The binder covered a surface of the YtkA-like domain-containing protein made mostly of loops, where several tyrosines lie near a threonine, a methionine and a glycine-rich stretch. All structures and outcomes described here were computed by predicting the complex, and none was confirmed by experiment.

Target sequence: MKLLSLTLLFLLFTSCGDSPFSGGLKELVSGVDNISNEIRFDTEALTILRQWNKGPIVYDSSTLTITFKDSANNLKDPAGEFSAYIWMPDMGHGSYPITVTRIATGVYQLTDIYFTMGGLWDFHLQLKDNGNLYDSISWPLTL

Starting minibinder, 64 residues: NRKKEKREDFQKNMKIFVKMIKKYYGKDEFTEEEVREFYFLIYNEELYEDYFDLFLELYEKEMQ

Modelled complex:
Amino acid sequence: MKLLSLTLLFLLFTSCGDSPFSGGLKELVSGVDNISNEIRFDTEALTILRQWNKGPIVYDSSTLTITFKDSANNLKDPAGEFSAYIWMPDMGHGSYPITVTRIATGVYQLTDIYFTMGGLWDFHLQLKDNGNLYDSISWPLTL
Amino acid sequence: NRKKEKREDFQKNMKIFVKMIKKYYGKDEFTEEEVREFYFLIYNEELYEDYFDLFLELYEKEMQ
Repeated sequence: MKLLSLTLLFLLFTSCGDSPFSGGLKELVSGVDNISNEIRFDTEALTILRQWNKGPIVYDSSTLTITFKDSANNLKDPAGEFSAYIWMPDMGHGSYPITVTRIATGVYQLTDIYFTMGGLWDFHLQLKDNGNLYDSISWPLTL
Repeated sequence: NRKKEKREDFQKNMKIFVKMIKKYYGKDEFTEEEVREFYFLIYNEELYEDYFDLFLELYEKEMQ
């Protein structure tokens, strides 16, 4: 176990060190906004995948794709109403209402994401049933 | 100093502010009250501070 783990870590490290495509290990890191944490909606056991189509960028619109997968790794819509918002905790304000569009089963495009100034933002995802919040998750972004 | 820094902040934001307000109200022209209300929606603060005239100057310039 320890030797196998050390060997695997060493091979991964040496593979990334001299890659002519400098984004190998960096892409793995940047492909997860928080490397050490998986985000999910626990009430529905949905894993949440995040992919920026544009941005995140200050002083312009950003576009984020959210994908939901169930425990069997299948694309699945949440049962409730899915919404999102951003918030600057140090400034005490949000921004323009984010538009959520379902583009396929379990796949949602978030548009009208306006980071109106640089600094710390919390990106919030919510599930509601008849207007009542029943799940939420957030992560920080510093821009 | 403070006024110069505030002008620069408004200038950085003005293009996106105009884009947002047009989409929010679905039109291209706005009353002063609509601008104040939308500013409050976005920034959770009133635009009636010492910087109001400066903001409107830059806003009107962007709307041209």

At the outset, the binder's first helix lay across target Tyr59, Tyr96, Tyr114 and Thr116, and its Lys23 formed a salt bridge with target Asp112. The second helix also met target Tyr96, and the following loop reached target Gly92, His93, Thr116 and Met117. Below, residues belong to the binder unless assigned to the target.

Step 1 swapped arginine 7 to lysine, after which predicted affinity was reduced. Neither side chain made lasting contact with the target from this first-helix position, so the contacts did not explain the loss. The starting design remained the current lead.

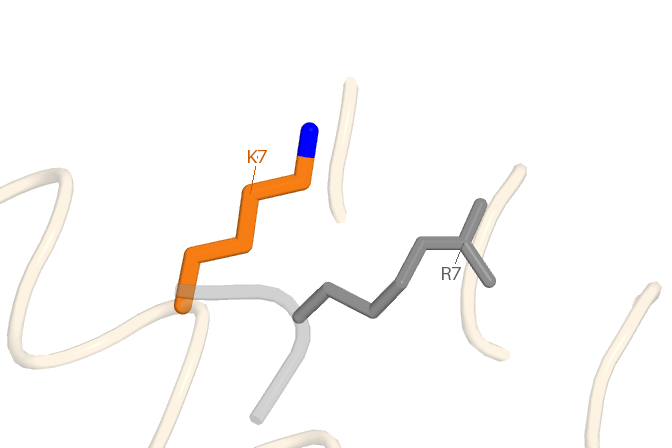
Arginine 7 to lysine, with the old side chain gray and the new one orange; target residues, blue in close-ups, are too distant to be drawn here. In every panel, a dashed line is a polar contact in that particular model; the text goes by what most predictions agree on, which may be fewer bonds.

Step 2 combined lysine 3 to glutamate with tyrosine 43 to phenylalanine and amounted to a predicted setback. Position 3, in the first helix, stayed off the interface. In the loop, Phe43 still rested on target Thr116 and Met117 and added His93 as the binder shifted. Either the missing hydroxyl or the charge reversal could have been responsible, and both swaps were dropped.

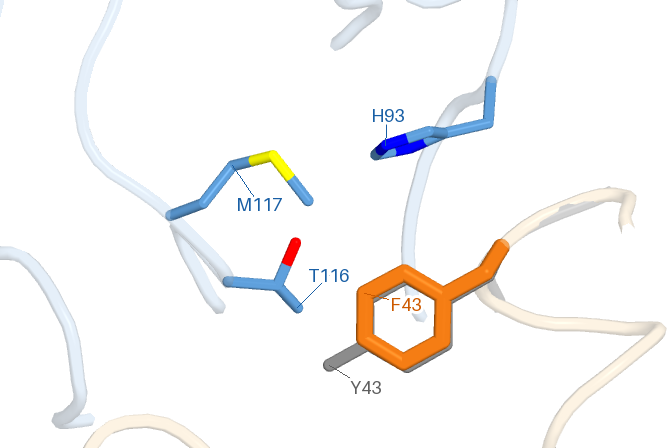
Tyrosine 43 to phenylalanine, beside target His93, Thr116 and Met117.

With aspartate 9 to tyrosine and methionine 20 to glutamine, in step 3, the binder likely ranked above the current lead in predicted affinity. Asp9 had lacked a stable partner, whereas Tyr9 hydrogen-bonded to target Thr116 and lay against both it and Met117. Further along the first helix, Gln20 kept methionine's contacts with target Tyr96 and Tyr114 but left Thr116. The binder repositioned, bringing Ile16 against target Tyr96 and the Phe17 backbone into a hydrogen bond with it. A ring tipped with a hydroxyl plausibly suited the partly polar threonine and methionine patch, although neither swap was tested alone. Both were carried forward.

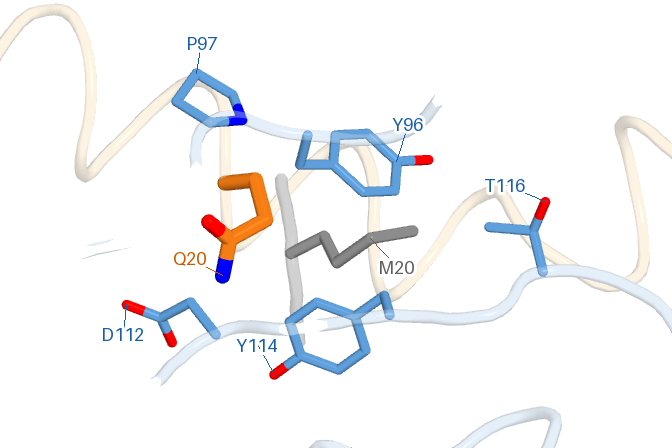
Methionine 20 to glutamine, among target Tyr96, Pro97, Asp112, Tyr114 and Thr116.

In step 4, the modeled complex suggested that lysine 19 to isoleucine greatly loosened binding. Lys19, in the first helix, had only grazed target Tyr114, and Ile19 found no regular partner. Elsewhere, Tyr9 lost its hold on target Thr116, and the Phe17 backbone lost its bond to target Tyr96. A beta-branched residue may have disturbed how the helix sat. The swap was discarded.

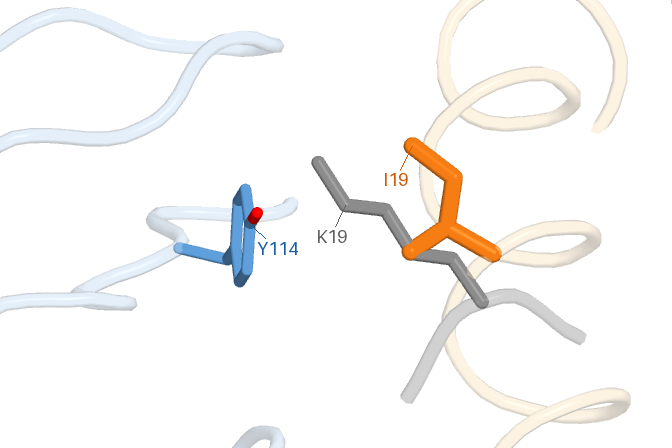
Lysine 19 to isoleucine, near target Tyr114.

Step 5 changed lysine 12 to phenylalanine and tyrosine 24 to glutamate, giving what was predicted to be a weaker binder than the current lead. Both positions lay in the first helix. Phe12 stayed against target Tyr59 but could not supply the lysine's hydrogen bond, while Glu24 scarcely reached target Pro97, where the tyrosine had rested. New contacts from Lys19 and Leu41 apparently did not compensate, and neither swap was kept.

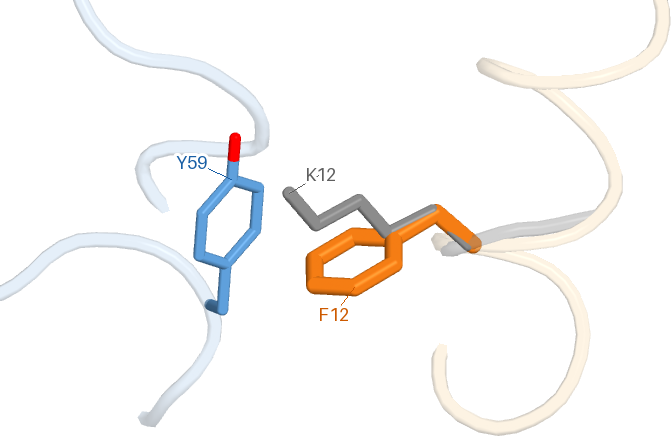
Lysine 12 to phenylalanine, beside target Tyr59.

After isoleucine 42 to histidine and tyrosine 48 to leucine, in step 6, predicted affinity was sharply reduced. Ile42, in the second helix, had lain against target Ser95 and Tyr96 and shared a main-chain hydrogen bond with target Gly94. Tyr48, in the third, had bonded to the backbone of target Met91 and covered target Gly92 and His93. The variant could not be placed reliably, so its contacts were unknown, but it may have lost its grip on this target loop. The current lead stood.

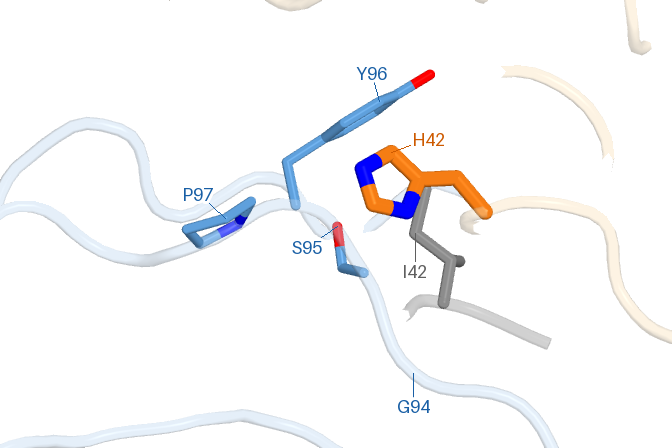
Isoleucine 42 to histidine, with target Gly94, Ser95, Tyr96 and Pro97.

Step 7, phenylalanine 55 to histidine, was a large predicted improvement. This third-helix position had no persistent target contact before or after, though the Asn13 backbone gained a hydrogen bond to target Tyr96. An indirect effect on the arrangement of the helices was possible, but the contacts offered little explanation for so large a gain. His55 joined the current lead.

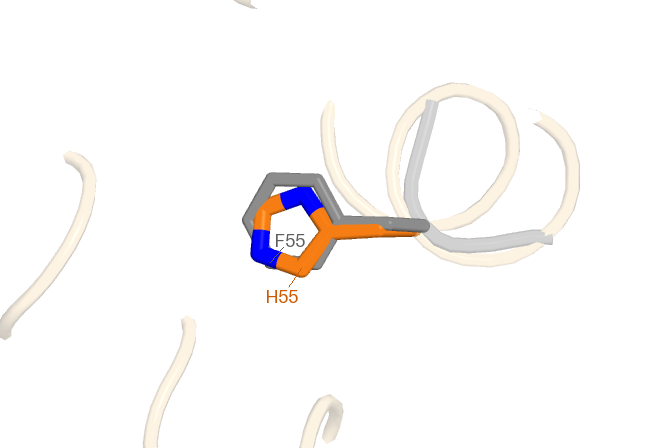
Phenylalanine 55 to histidine, with no target residue near enough to draw.

With asparagine 13 to leucine and leucine 41 to tyrosine, in step 8, the design likely fell far below the current lead in computed affinity. In the first helix, Leu13 touched target Tyr59 and Thr116 but lacked the amide that had bonded to the latter's backbone. In the second, Tyr41 settled on target Pro97, whereas leucine had made only glancing contacts. The backbone bonds from positions 13 and 17 to target Tyr96 disappeared, as did the hold of Tyr9 on target Thr116. Extra packing seemed a poor exchange for these polar links, and the pair was rejected.

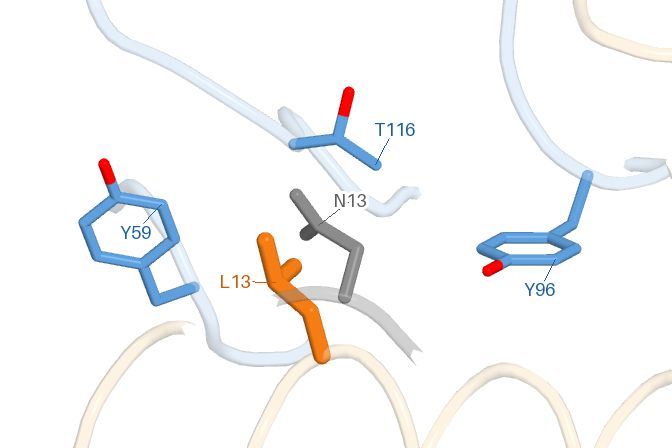
Asparagine 13 to leucine, with target Tyr59, Tyr96 and Thr116.

For step 9, modeling suggested that asparagine 44 to arginine together with tyrosine 48 to isoleucine loosened binding severely. Asn44, in the loop, had touched target Gly17 and Trp87 and bonded to the backbones of target Asp18 and Gly92, while Tyr48 had covered target Met91 through His93. No trustworthy placement emerged for the variant, which was set aside. As in step 6, removing Tyr48 was a plausible cause, but again it was not the only change.

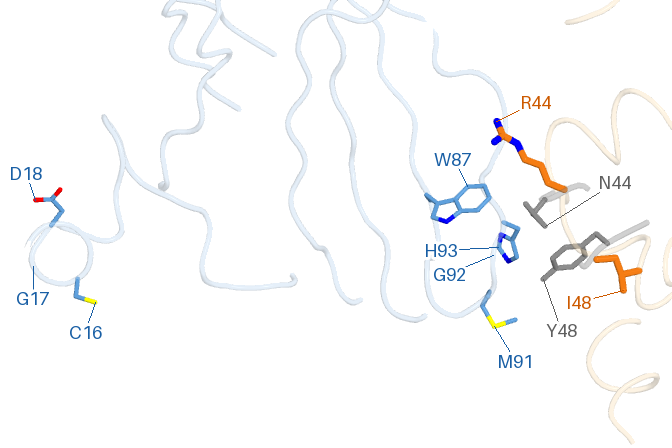
Asparagine 44 to arginine and tyrosine 48 to isoleucine, with target residues including Asp18, Trp87, Met91, Gly92 and His93.

The step 10 variant, lysine 12 to valine plus phenylalanine 38 to tyrosine, was expected to be a much weaker binder than the current lead. Val12 still met target Tyr59. Tyr38, in the second helix, kept target Tyr96 but lost Pro97, which also parted from the binder's Tyr24. Asn13 lost its backbone bond to target Tyr96, and Asn44 left target Trp87. The added hydroxyl may have fitted poorly, or valine may have destabilized the first helix. Neither was retained.

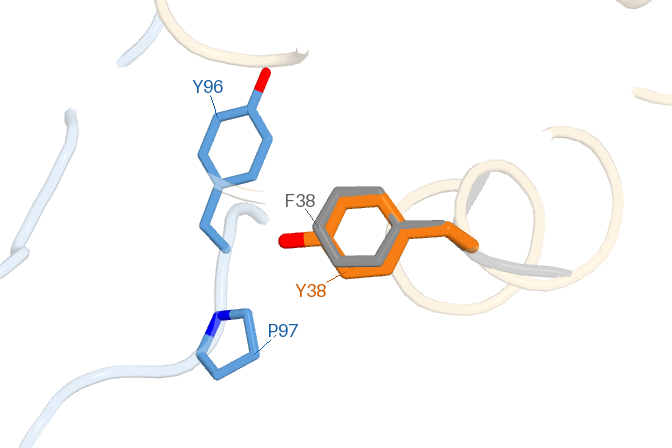
Phenylalanine 38 to tyrosine, beside target Tyr96 and Pro97.

After step 11 changed phenylalanine 40 to valine and isoleucine 42 to phenylalanine, both in the second helix, predicted affinity was greatly reduced. Val40 gave up a faint contact with target Pro20. Phe42 remained on target Ser95 and Tyr96, but its main-chain bond to target Gly94 was gone, along with the first helix's backbone bonds to target Tyr96. The larger ring perhaps held the chains apart, although Val40 could have contributed. The current lead was unchanged.

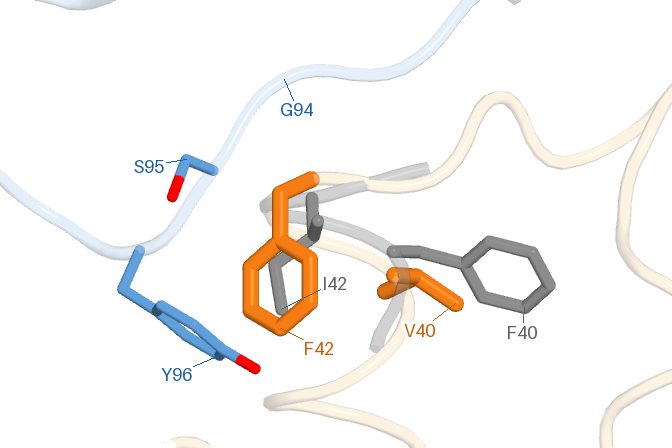
Isoleucine 42 to phenylalanine and phenylalanine 40 to valine, with target Gly94, Ser95 and Tyr96.

Step 12, tyrosine 43 to serine, was a major predicted setback. The tyrosine had leaned on target His93, whereas serine only brushed that residue and target Gly92. The binder shifted, gaining contact between Ile16 and target Tyr59 but losing its backbone bonds to target Tyr96 and the contact of Asn44 with target Trp87. A large side chain here probably helped set the binder's orientation, and Tyr43 was kept.

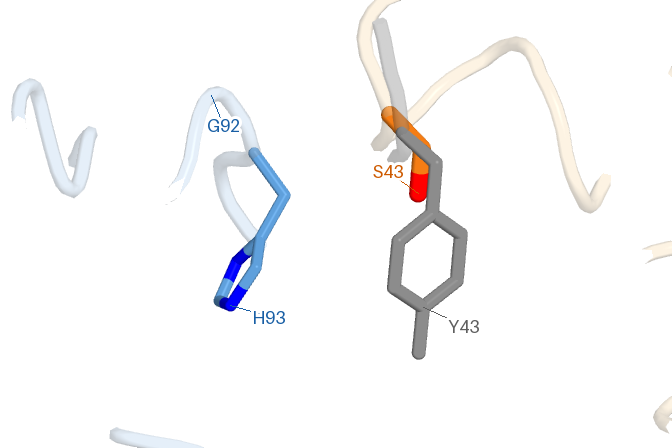
Tyrosine 43 to serine, near target Gly92 and His93.

With asparagine 13 to glutamine and glutamine 20 to arginine, in step 13, the binder was predicted to rank far below the current lead. Asn13 had bonded to target Tyr96 and Thr116, and Gln20 had sat against target Tyr96 and Tyr114. Both replacements were longer and might have crowded this region, but the modeled complex was too uncertain to show it. Both were abandoned.

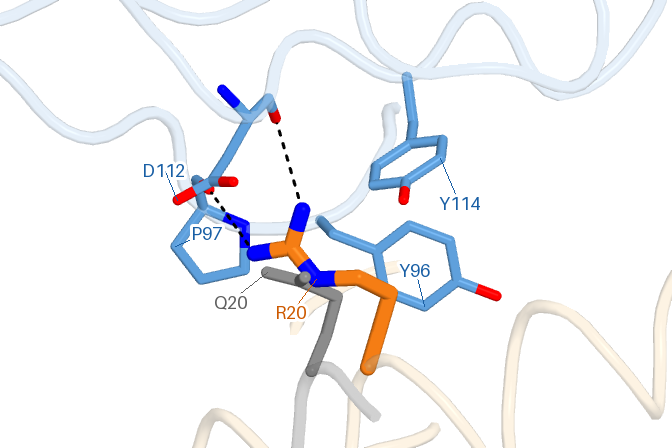
Glutamine 20 to arginine, among target Tyr96, Pro97, Asp112 and Tyr114.

In step 14, the modeled complex suggested that arginine 2 to leucine with lysine 23 to asparagine left binding about the same. Position 2, at the start of the first helix, remained outside the interface. Asn23 lost the lysine's salt bridge to target Asp112 and hydrogen bond to target Thr99, while Tyr9 gained contact with target His93. The salt bridge thus appeared dispensable, unless other changes masked its loss. The swaps were not adopted.

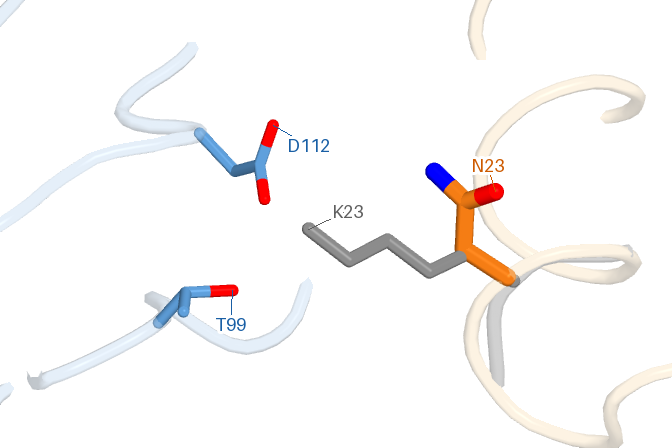
Lysine 23 to asparagine, beside target Thr99 and Asp112.

Step 15 introduced asparagine 44 to proline and glutamate 60 to lysine, yielding what was predicted to be a stronger binder than the current lead. Pro44 gave up the asparagine's hydrogen bonds and nestled against target Trp87 and His93. Leu47 reached target Gly92, while Tyr48 packed less widely and Asn13 lost its backbone bond to target Tyr96. Proline may have stiffened the loop while offering a nonpolar face to the aromatic rings. Position 60, in the third helix, never steadily touched the target, but an effect of its charge could not be excluded. Both swaps were carried forward.

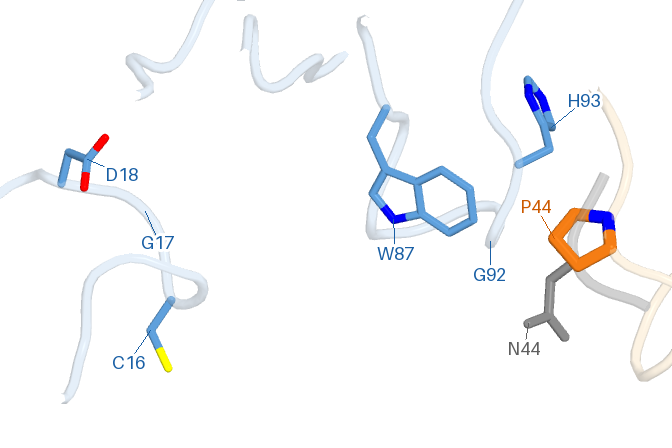
Asparagine 44 to proline, with target residues including Gly17, Asp18, Trp87, Gly92 and His93.

After asparagine 13 to arginine, in step 16, predicted affinity was greatly reduced. Arg13 preserved the packing and hydrogen bond at target Thr116 and added a bond to target Tyr59. However, Tyr9 moved from target Thr116 to target Met91 and His93, suggesting that the long side chain displaced its neighbor one helical turn away. Asn13 was retained.

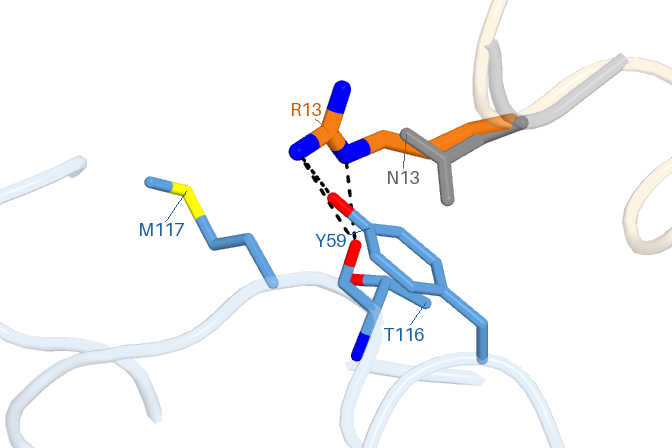
Asparagine 13 to arginine, with target Tyr59, Thr116 and Met117.

The best design was that of step 15, which was predicted to bind far better than the starting minibinder. It carried aspartate 9 to tyrosine, methionine 20 to glutamine, asparagine 44 to proline, phenylalanine 55 to histidine and glutamate 60 to lysine.

Final sequence: NRKKEKREYFQKNMKIFVKQIKKYYGKDEFTEEEVREFYFLIYPEELYEDYFDLHLELYKKEMQ

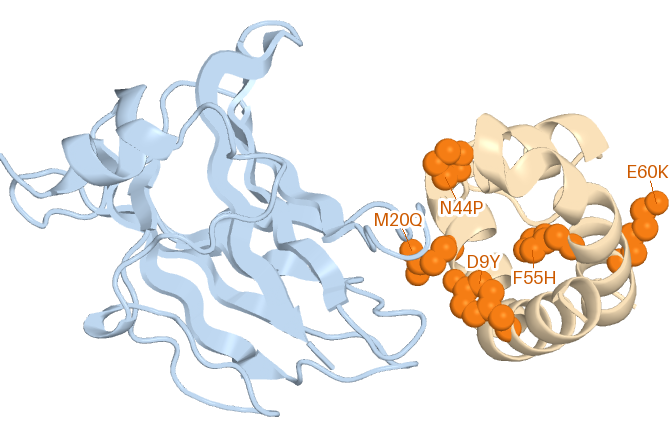
The whole final complex, with the target pale blue, the binder pale orange and side chains that differ from the start as orange spheres.

Overall, the predictions favored a binder that surrounded target Tyr96 with nonpolar Ile16, Phe17, Phe38 and Ile42 and the neutral Gln20. At target Thr116 they favored a tyrosine at position 9 beside a compact, polar asparagine at 13. Every variant that lost the bond from Tyr9 to target Thr116, or from the Phe17 backbone to target Tyr96, fared far worse. Along target Met91 through Gly94, they favored isoleucine at 42 with its main-chain bond intact, tyrosines at 43 and 48, and proline at 44. Away from the interface, histidine was strongly preferred to phenylalanine at 55, whereas the interfacial salt bridge of Lys23 seemed to matter little.

The predictions disfavored bulkier residues at 13, serine at 43, isoleucine at 19 and lysine at 7. They also disfavored aromatic rings at 42, aliphatic residues at 48, nonpolar residues at 12 and tyrosine at 38, although these lessons, like the preferences for Tyr9, Gln20 and Pro44, rested on paired swaps. A new contact generally did not help when it came at the expense of the hydrogen bonds made by Tyr9 and Phe17.